# Nanobody variants against the Eggerthia catenaformis DUF1292 domain-containing protein

Target, the DUF1292 domain-containing protein from Eggerthia catenaformis (possibly one domain of it): MPKQIQTMTFDNKTYEIIGIFEYEEKEYIALLTNDKKEDVYLFEYYQENNHYELFDIPDDIFDDVAEEFEFIVENQLFD

Starting nanobody (VHH), numbered sequentially along the chain: DVQLQASGGGSVQAGGSLRLSCVASQNIFSGHIVGWYRQVPGSQRERVALIASGRIRYAGSVEGRFTISRDNAKNSIYLQMNNLKPEDSAVYYCRAVSEESYWGQGTQVTVSS

In silico complex, binder last:
Amino acid sequence: MPKQIQTMTFDNKTYEIIGIFEYEEKEYIALLTNDKKEDVYLFEYYQENNHYELFDIPDDIFDDVAEEFEFIVENQLFD
Amino acid sequence: DVQLQASGGGSVQAGGSLRLSCVASQNIFSGHIVGWYRQVPGSQRERVALIASGRIRYAGSVEGRFTISRDNAKNSIYLQMNNLKPEDSAVYYCRAVSEESYWGQGTQVTVSS
């Protein structure tokens, strides 16, 4: 069974969703540009009634959120 | 299969400089969070530098002395290490993370006082 890649579109760009994860009771999303020419992007993620909003992660917690993402990937904990 | 090859380590006097390189066997550094880590025997591996989400981040102990960079055309990331101190002695590892995590095998840096 082929695995479907989930995507998200905003600002007329399509991103592949690597995953959504929780850290300290907030949700975050990891995105990859469809052409894979740019960095992985991490944002705070809020979803309400089929609407979503992304916010920049504050600098003071960024390193901890990135570490959580890296831990999840390293240990294959998405899906 | 992706392989990361770290190089550029060696012995240097305190106050000196070294430049580490990490070359990927495939064009993978675009589209990944990339970083350098170091480990002293008996301790956990610690992050030294990171490029993620359009940000460049450093451990406080190396900020102002180390510079991470990425050259996607050469499938490489680098760590320029200036004003080296004996406490910087460690095995240094490069890493790339996206849908999977890849590690280099490491390169030894030894800083003598």
């Amino acid at each position: 069974m082929p695995k479907q890649i989930q995507t998200m579109t905003f600002d007329n760009k399509t991103y592949e969703i690597i995953g959504i994860f929780e850290y300290e009771e907030k949700e975050y999303i990891a995105l990859l540009t469809n052409d894979k020419k740019e960095d992985v992007y991490l944002f705070e993620y809020y979803q309400e009634n089929n609407h979503y909003e992304l916010f920049d992660i504050p600098d003071d917690i960024f390193d901890d959120v990135a570490e959580e993402f890296e831990f999840i990937v390293e240990n294959q904990l998405f899906d | 299969d992706v392989q990361l090859q770290a190089s550029g380590g060696g012995s240097v006097q305190a106050g000196g400089s070294l430049r580490l390189s990490c070359v990927a066997s495939q064009n993978i550094f675009s589209g990944h969070i990339v970083g350098w880590y170091r480990q002293v025997p008996g301790s956990q591996r610690e992050r030294v530098a990171l490029i993620a989400s359009g940000r460049i981040r450093y451990a406080g102990s190396v900020e102002g002395r180390f510079t991470i960079s990425r050259d996607n055309a050469k499938n490489s990331i680098y760590l320029q290490m200036n004003n080296l101190k004996p406490e910087d002695s460690a095995v240094y590892y490069c890493r790339a993370v996206s849908e999977e995590s890849y590690w280099g095998q490491g390169t030894q840096v030894t800083v003598s006082s």

All structures and binding outcomes here were computed predictions, not measurements.

1. With G54I in CDR2, predicted binding dropped sharply. The glycine backbone had hydrogen-bonded to target D39, whereas isoleucine found no steady contact. Binder S30 and S53 also lost hydrogen bonds to the target backbone, though a few contacts appeared elsewhere. A β-branched side chain may have suited this loop's shape poorly. The starting sequence remained the working design.

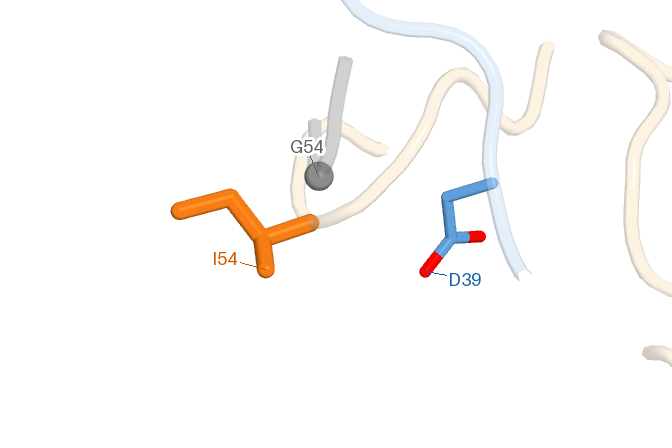
G54I beside target D39, with the old side chain in gray, the new one in orange and target residues in blue. Throughout, dashed lines are the polar contacts of just the one model drawn; the text follows the consensus of the predictions, so the two can differ.

2. L50R in CDR2 yielded a binder predicted to grip the target more firmly than the working design. Leucine had only grazed target F62, A66 and E70. Arginine lay against A66 and formed salt bridges with D63 and E70, while binder R47 moved its salt bridge from target E70 to D63. A long, positive side chain probably suited this acidic helical face. L50R entered the working design.

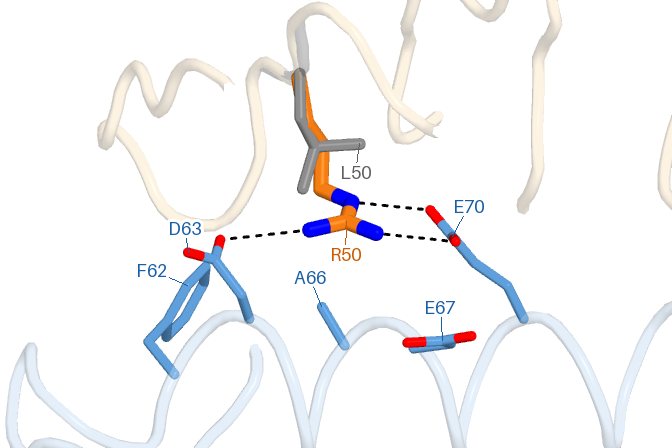
L50R with target F62, D63, A66, E67 and E70.

3. With S98Y applied in CDR3, modelled binding was reduced. Serine had sat loosely by a hydrophobic target patch of I18, L32, V40, F69 and V73. Tyrosine packed against I18 and L32 and hydrogen-bonded to target E16, but binder E99 lost its own contact with I18. The ring may have crowded the loop despite its new interactions. The edit was dropped.

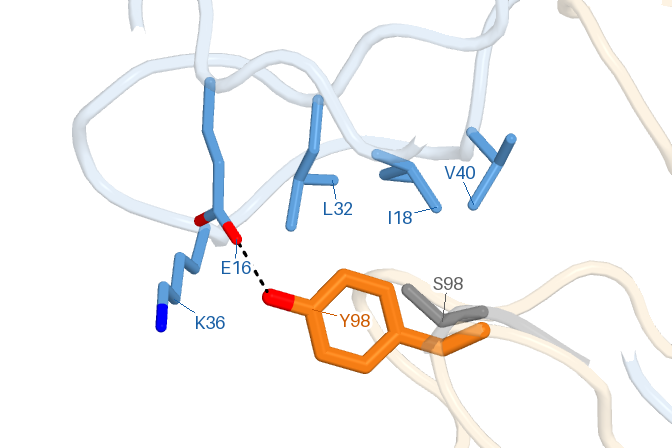
S98Y with target E16, I18, L32, K36 and V40.

4. When V97M was introduced in CDR3, the predicted complex was much weaker. Valine had rested on target E70 and V73, and methionine kept only E70. Binder G54 also lost its hydrogen bond to target D39. The compact valine probably fitted this helical surface better than a long, flexible chain did, and it was retained.

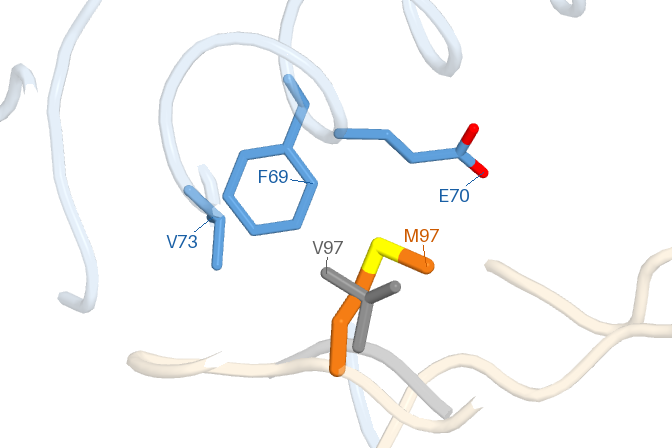
V97M near target F69, E70 and V73.

5. S98D was predicted to be strongly affinity-reducing. Aspartate skimmed the same hydrophobic patch as serine, so its direct contacts did not explain the loss. Elsewhere, binder R57 lost its salt bridge to target D63. A negative charge beside nonpolar residues, on an already acidic target, was plausibly costly. The working design kept S98.

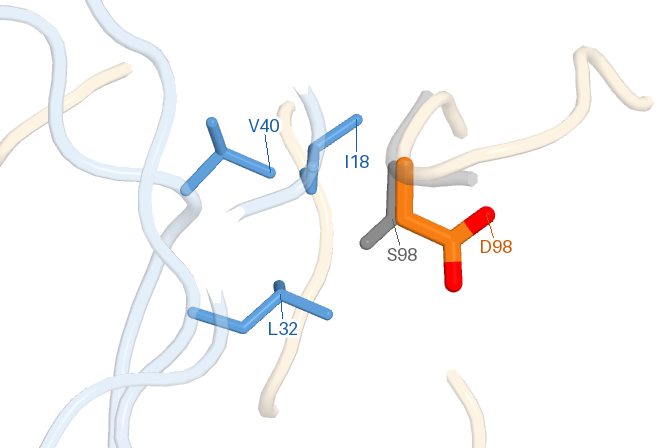
S98D beside target I18, L32 and V40.

6. Variant S53R, in CDR2, led to a large predicted affinity loss. Serine had hydrogen-bonded to target D39 and the backbones of V40 and L42, while nestling against Y41 and F62. Arginine contacted D39, V40 and Y41 but gave up F62 and the hydrogen bonds to V40 and L42. It was probably too large to let the loop lie close to the target backbone, and was not kept.

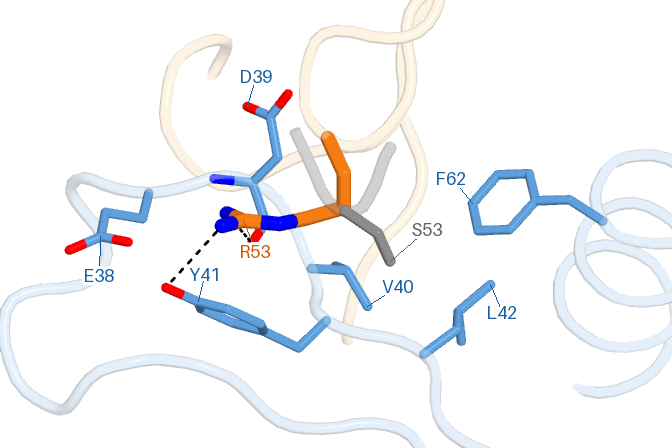
S53R with target E38, D39, V40, Y41, L42 and F62.

7. Given E100F in CDR3, computed binding fell. Glutamate and phenylalanine each only brushed target V73, so the ring added no real packing. Binder R47 gained a salt bridge to target E67 and stopped packing against D63, but these shifts offered no clear explanation. E100 stayed.

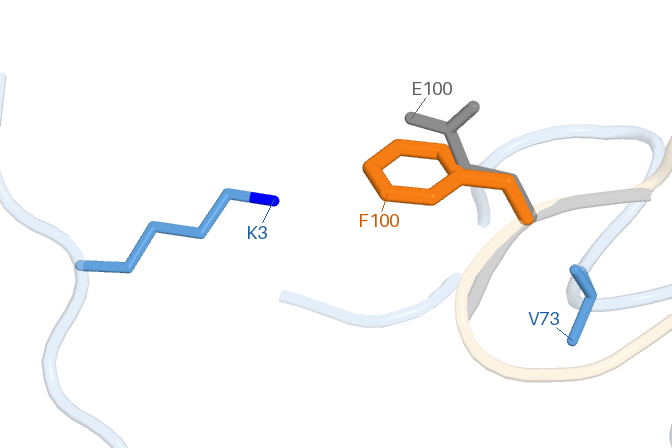
E100F with target K3 and V73.

8. I33L in CDR1 gave a binder expected to hold the target about as firmly as the working design. Leucine preserved isoleucine's packing against target V40 and F69 and also reached E70. Either hydrophobic isomer appeared able to fill this site. With no clear gain, I33 was retained.

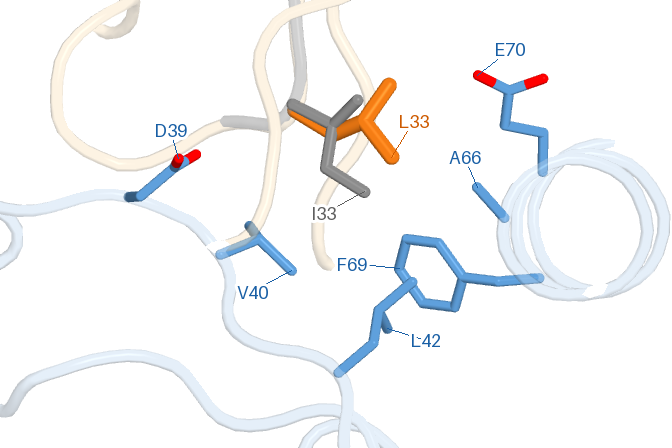
I33L among target D39, V40, L42, A66, F69 and E70.

9. With G54N applied, predicted binding was roughly maintained. Asparagine kept the backbone hydrogen bond to target D39 that isoleucine had lost. Asparagine often adopts backbone angles typical of glycine, which could explain why it was tolerated and isoleucine was not. The working design kept G54.

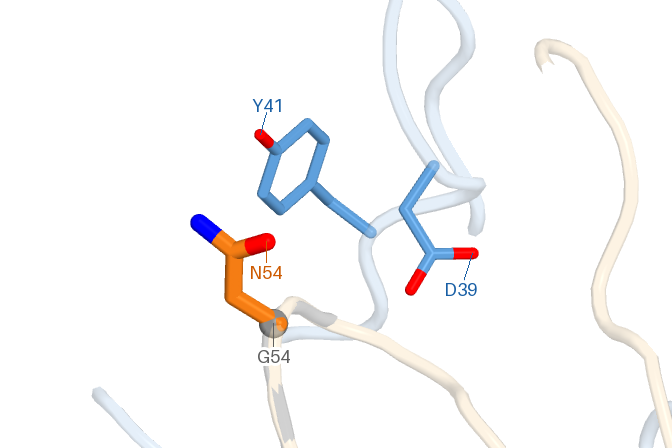
G54N beside target D39 and Y41.

10. When R57A was introduced in CDR2, the modelled complex was weaker. Arginine had formed a salt bridge with target D63 and a hydrogen bond to the backbone of D59. Alanine still touched D63 but could supply neither polar interaction, which likely accounted for the loss. The edit was discarded.

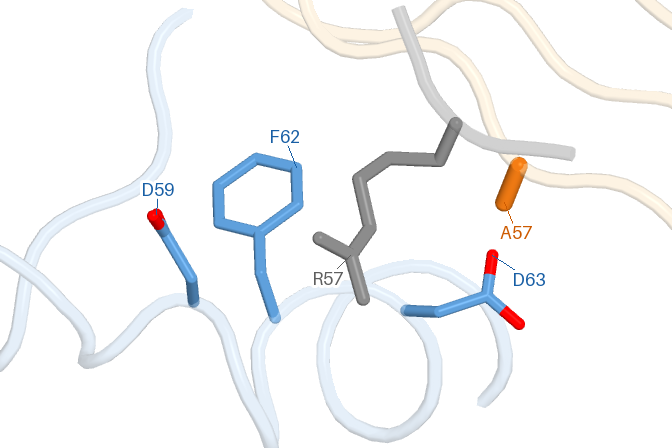
R57A with target D59, F62 and D63.

11. S98G was computed to be about affinity-neutral. Glycine, like serine, made only glancing contact with the hydrophobic patch. Binder S101 lost its hydrogen bond to target E74, and binder R47 its packing against target D63, without evident net cost. Taken with the tyrosine and aspartate variants, this suggested that position 98 suited a small, uncharged residue. Serine stayed.

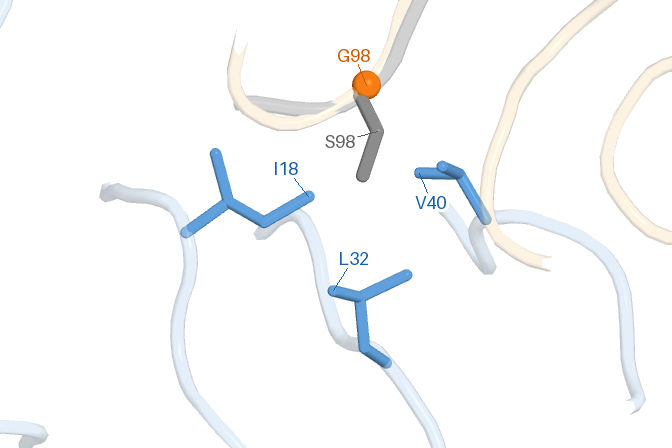
S98G near target I18, L32 and V40.

12. Variant G31Y, in CDR1, produced a predicted affinity gain. Glycine had scarcely reached target L32, K36, E38 and V40, whereas tyrosine packed against L32 and K36. An aromatic ring can cover both a leucine and the hydrocarbon stretch of a lysine, and this apparently outweighed the loss of binder G54's hydrogen bond to target D39. G31Y joined L50R in the working design.

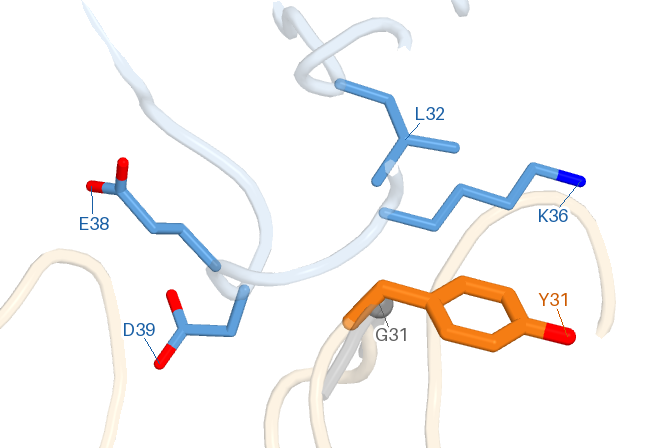
G31Y with target L32, K36, E38 and D39.

13. With I33T, predicted binding fell steeply below that of the new working design. Isoleucine had packed against target V40 and F69. The threonine variant could not be placed reliably on the target, so its contacts were unknown. Since leucine had been tolerated, the site probably needed more nonpolar bulk than threonine offered. I33 was kept.

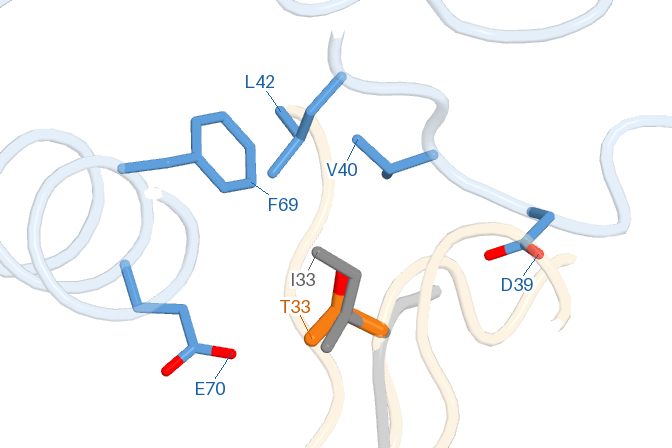
I33T with target D39, V40, L42, F69 and E70.

14. S30L in CDR1 yielded a binder predicted to grip far less firmly. Serine had lain against target K37 and hydrogen-bonded to the backbones of K36, E38 and D39. Leucine made none of those bonds and was left at the fringe of that target loop. Its bulk likely kept the two backbones apart. The edit was not carried forward.

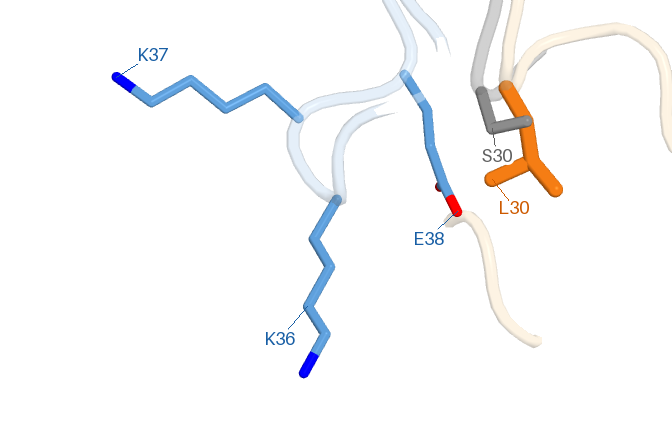
S30L beside target K36, K37 and E38.

15. With S101L applied in CDR3, expected binding was reduced. Leucine kept serine's packing against target E74 but lost the hydrogen bond to it, and binder R57 lost its salt bridge to target D63. A larger, nonpolar group may have been a poor neighbour for the E74 carboxylate. S101 stayed.

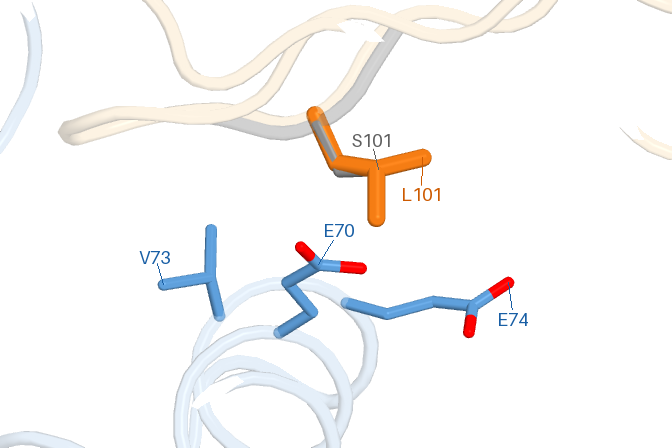
S101L near target E70, V73 and E74.

16. When S101F was introduced, the computed complex was weaker. Phenylalanine packed against target V73 as well as E74, but the hydrogen bond to E74 and binder R57's salt bridge were again missing. S98G had shed that hydrogen bond harmlessly, so nonpolar bulk or the lost salt bridge may have mattered more. The edit was dropped.

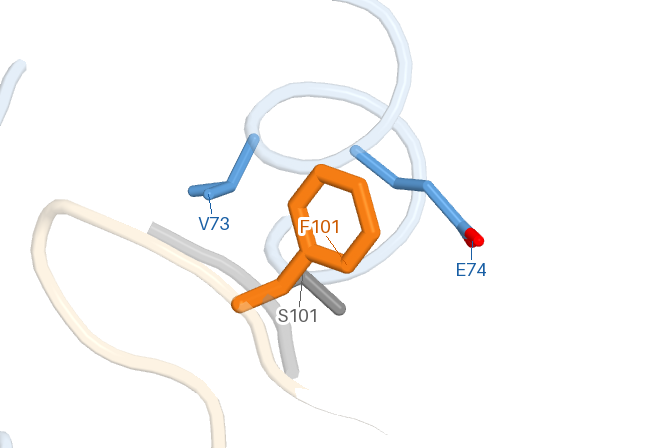
S101F beside target V73 and E74.

17. R95E in CDR3 was predicted to be strongly affinity-reducing. Arginine had formed salt bridges with target E70 and E74. The glutamate variant gave no dependable bound structure to inspect, but reversing the charge presumably turned attraction to both residues into repulsion. R95 was retained.

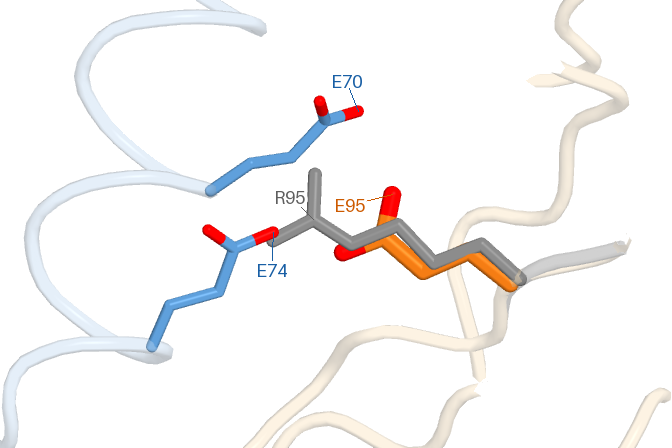
R95E with target E70 and E74.

The best design overall carried G31Y and L50R and was predicted to bind better than the starting nanobody: DVQLQASGGGSVQAGGSLRLSCVASQNIFSYHIVGWYRQVPGSQRERVARIASGRIRYAGSVEGRFTISRDNAKNSIYLQMNNLKPEDSAVYYCRAVSEESYWGQGTQVTVSS

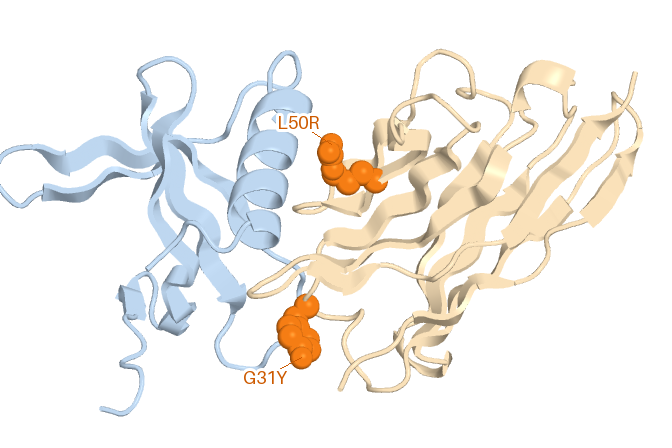
The final complex, with the target in pale blue, the binder in pale orange and the side chains from G31Y and L50R as orange spheres.

The predictions favored a binder that met the target's acidic helical surface with positive charge. Binder R50 bridged target D63 and E70, binder R57 paired with D63, and binder R95 engaged E70 and E74. Adding the first arginine helped, and replacing either of the others hurt. Binder R47, R55 and R70 made further salt bridges, and Y37 and W103 made hydrogen bonds, but none of these was edited.

They also favored nonpolar packing matched to the space available. That meant tyrosine at binder position 31 against target L32 and K36, isoleucine or leucine at 33 against target V40 and F69, and valine at 97 against target E70 and V73.

Elsewhere the predictions preferred small or polar residues: serine at binder positions 30 and 53, close to the target backbone, glycine or asparagine at 54, serine or glycine at 98, and serine at 101. They argued against bulky replacements at those sites, even an arginine at 53 or a ring that added contacts at 98 or 101. They likewise disfavored negative charge at 95 or 98, threonine at 33, methionine at 97 and phenylalanine at 100.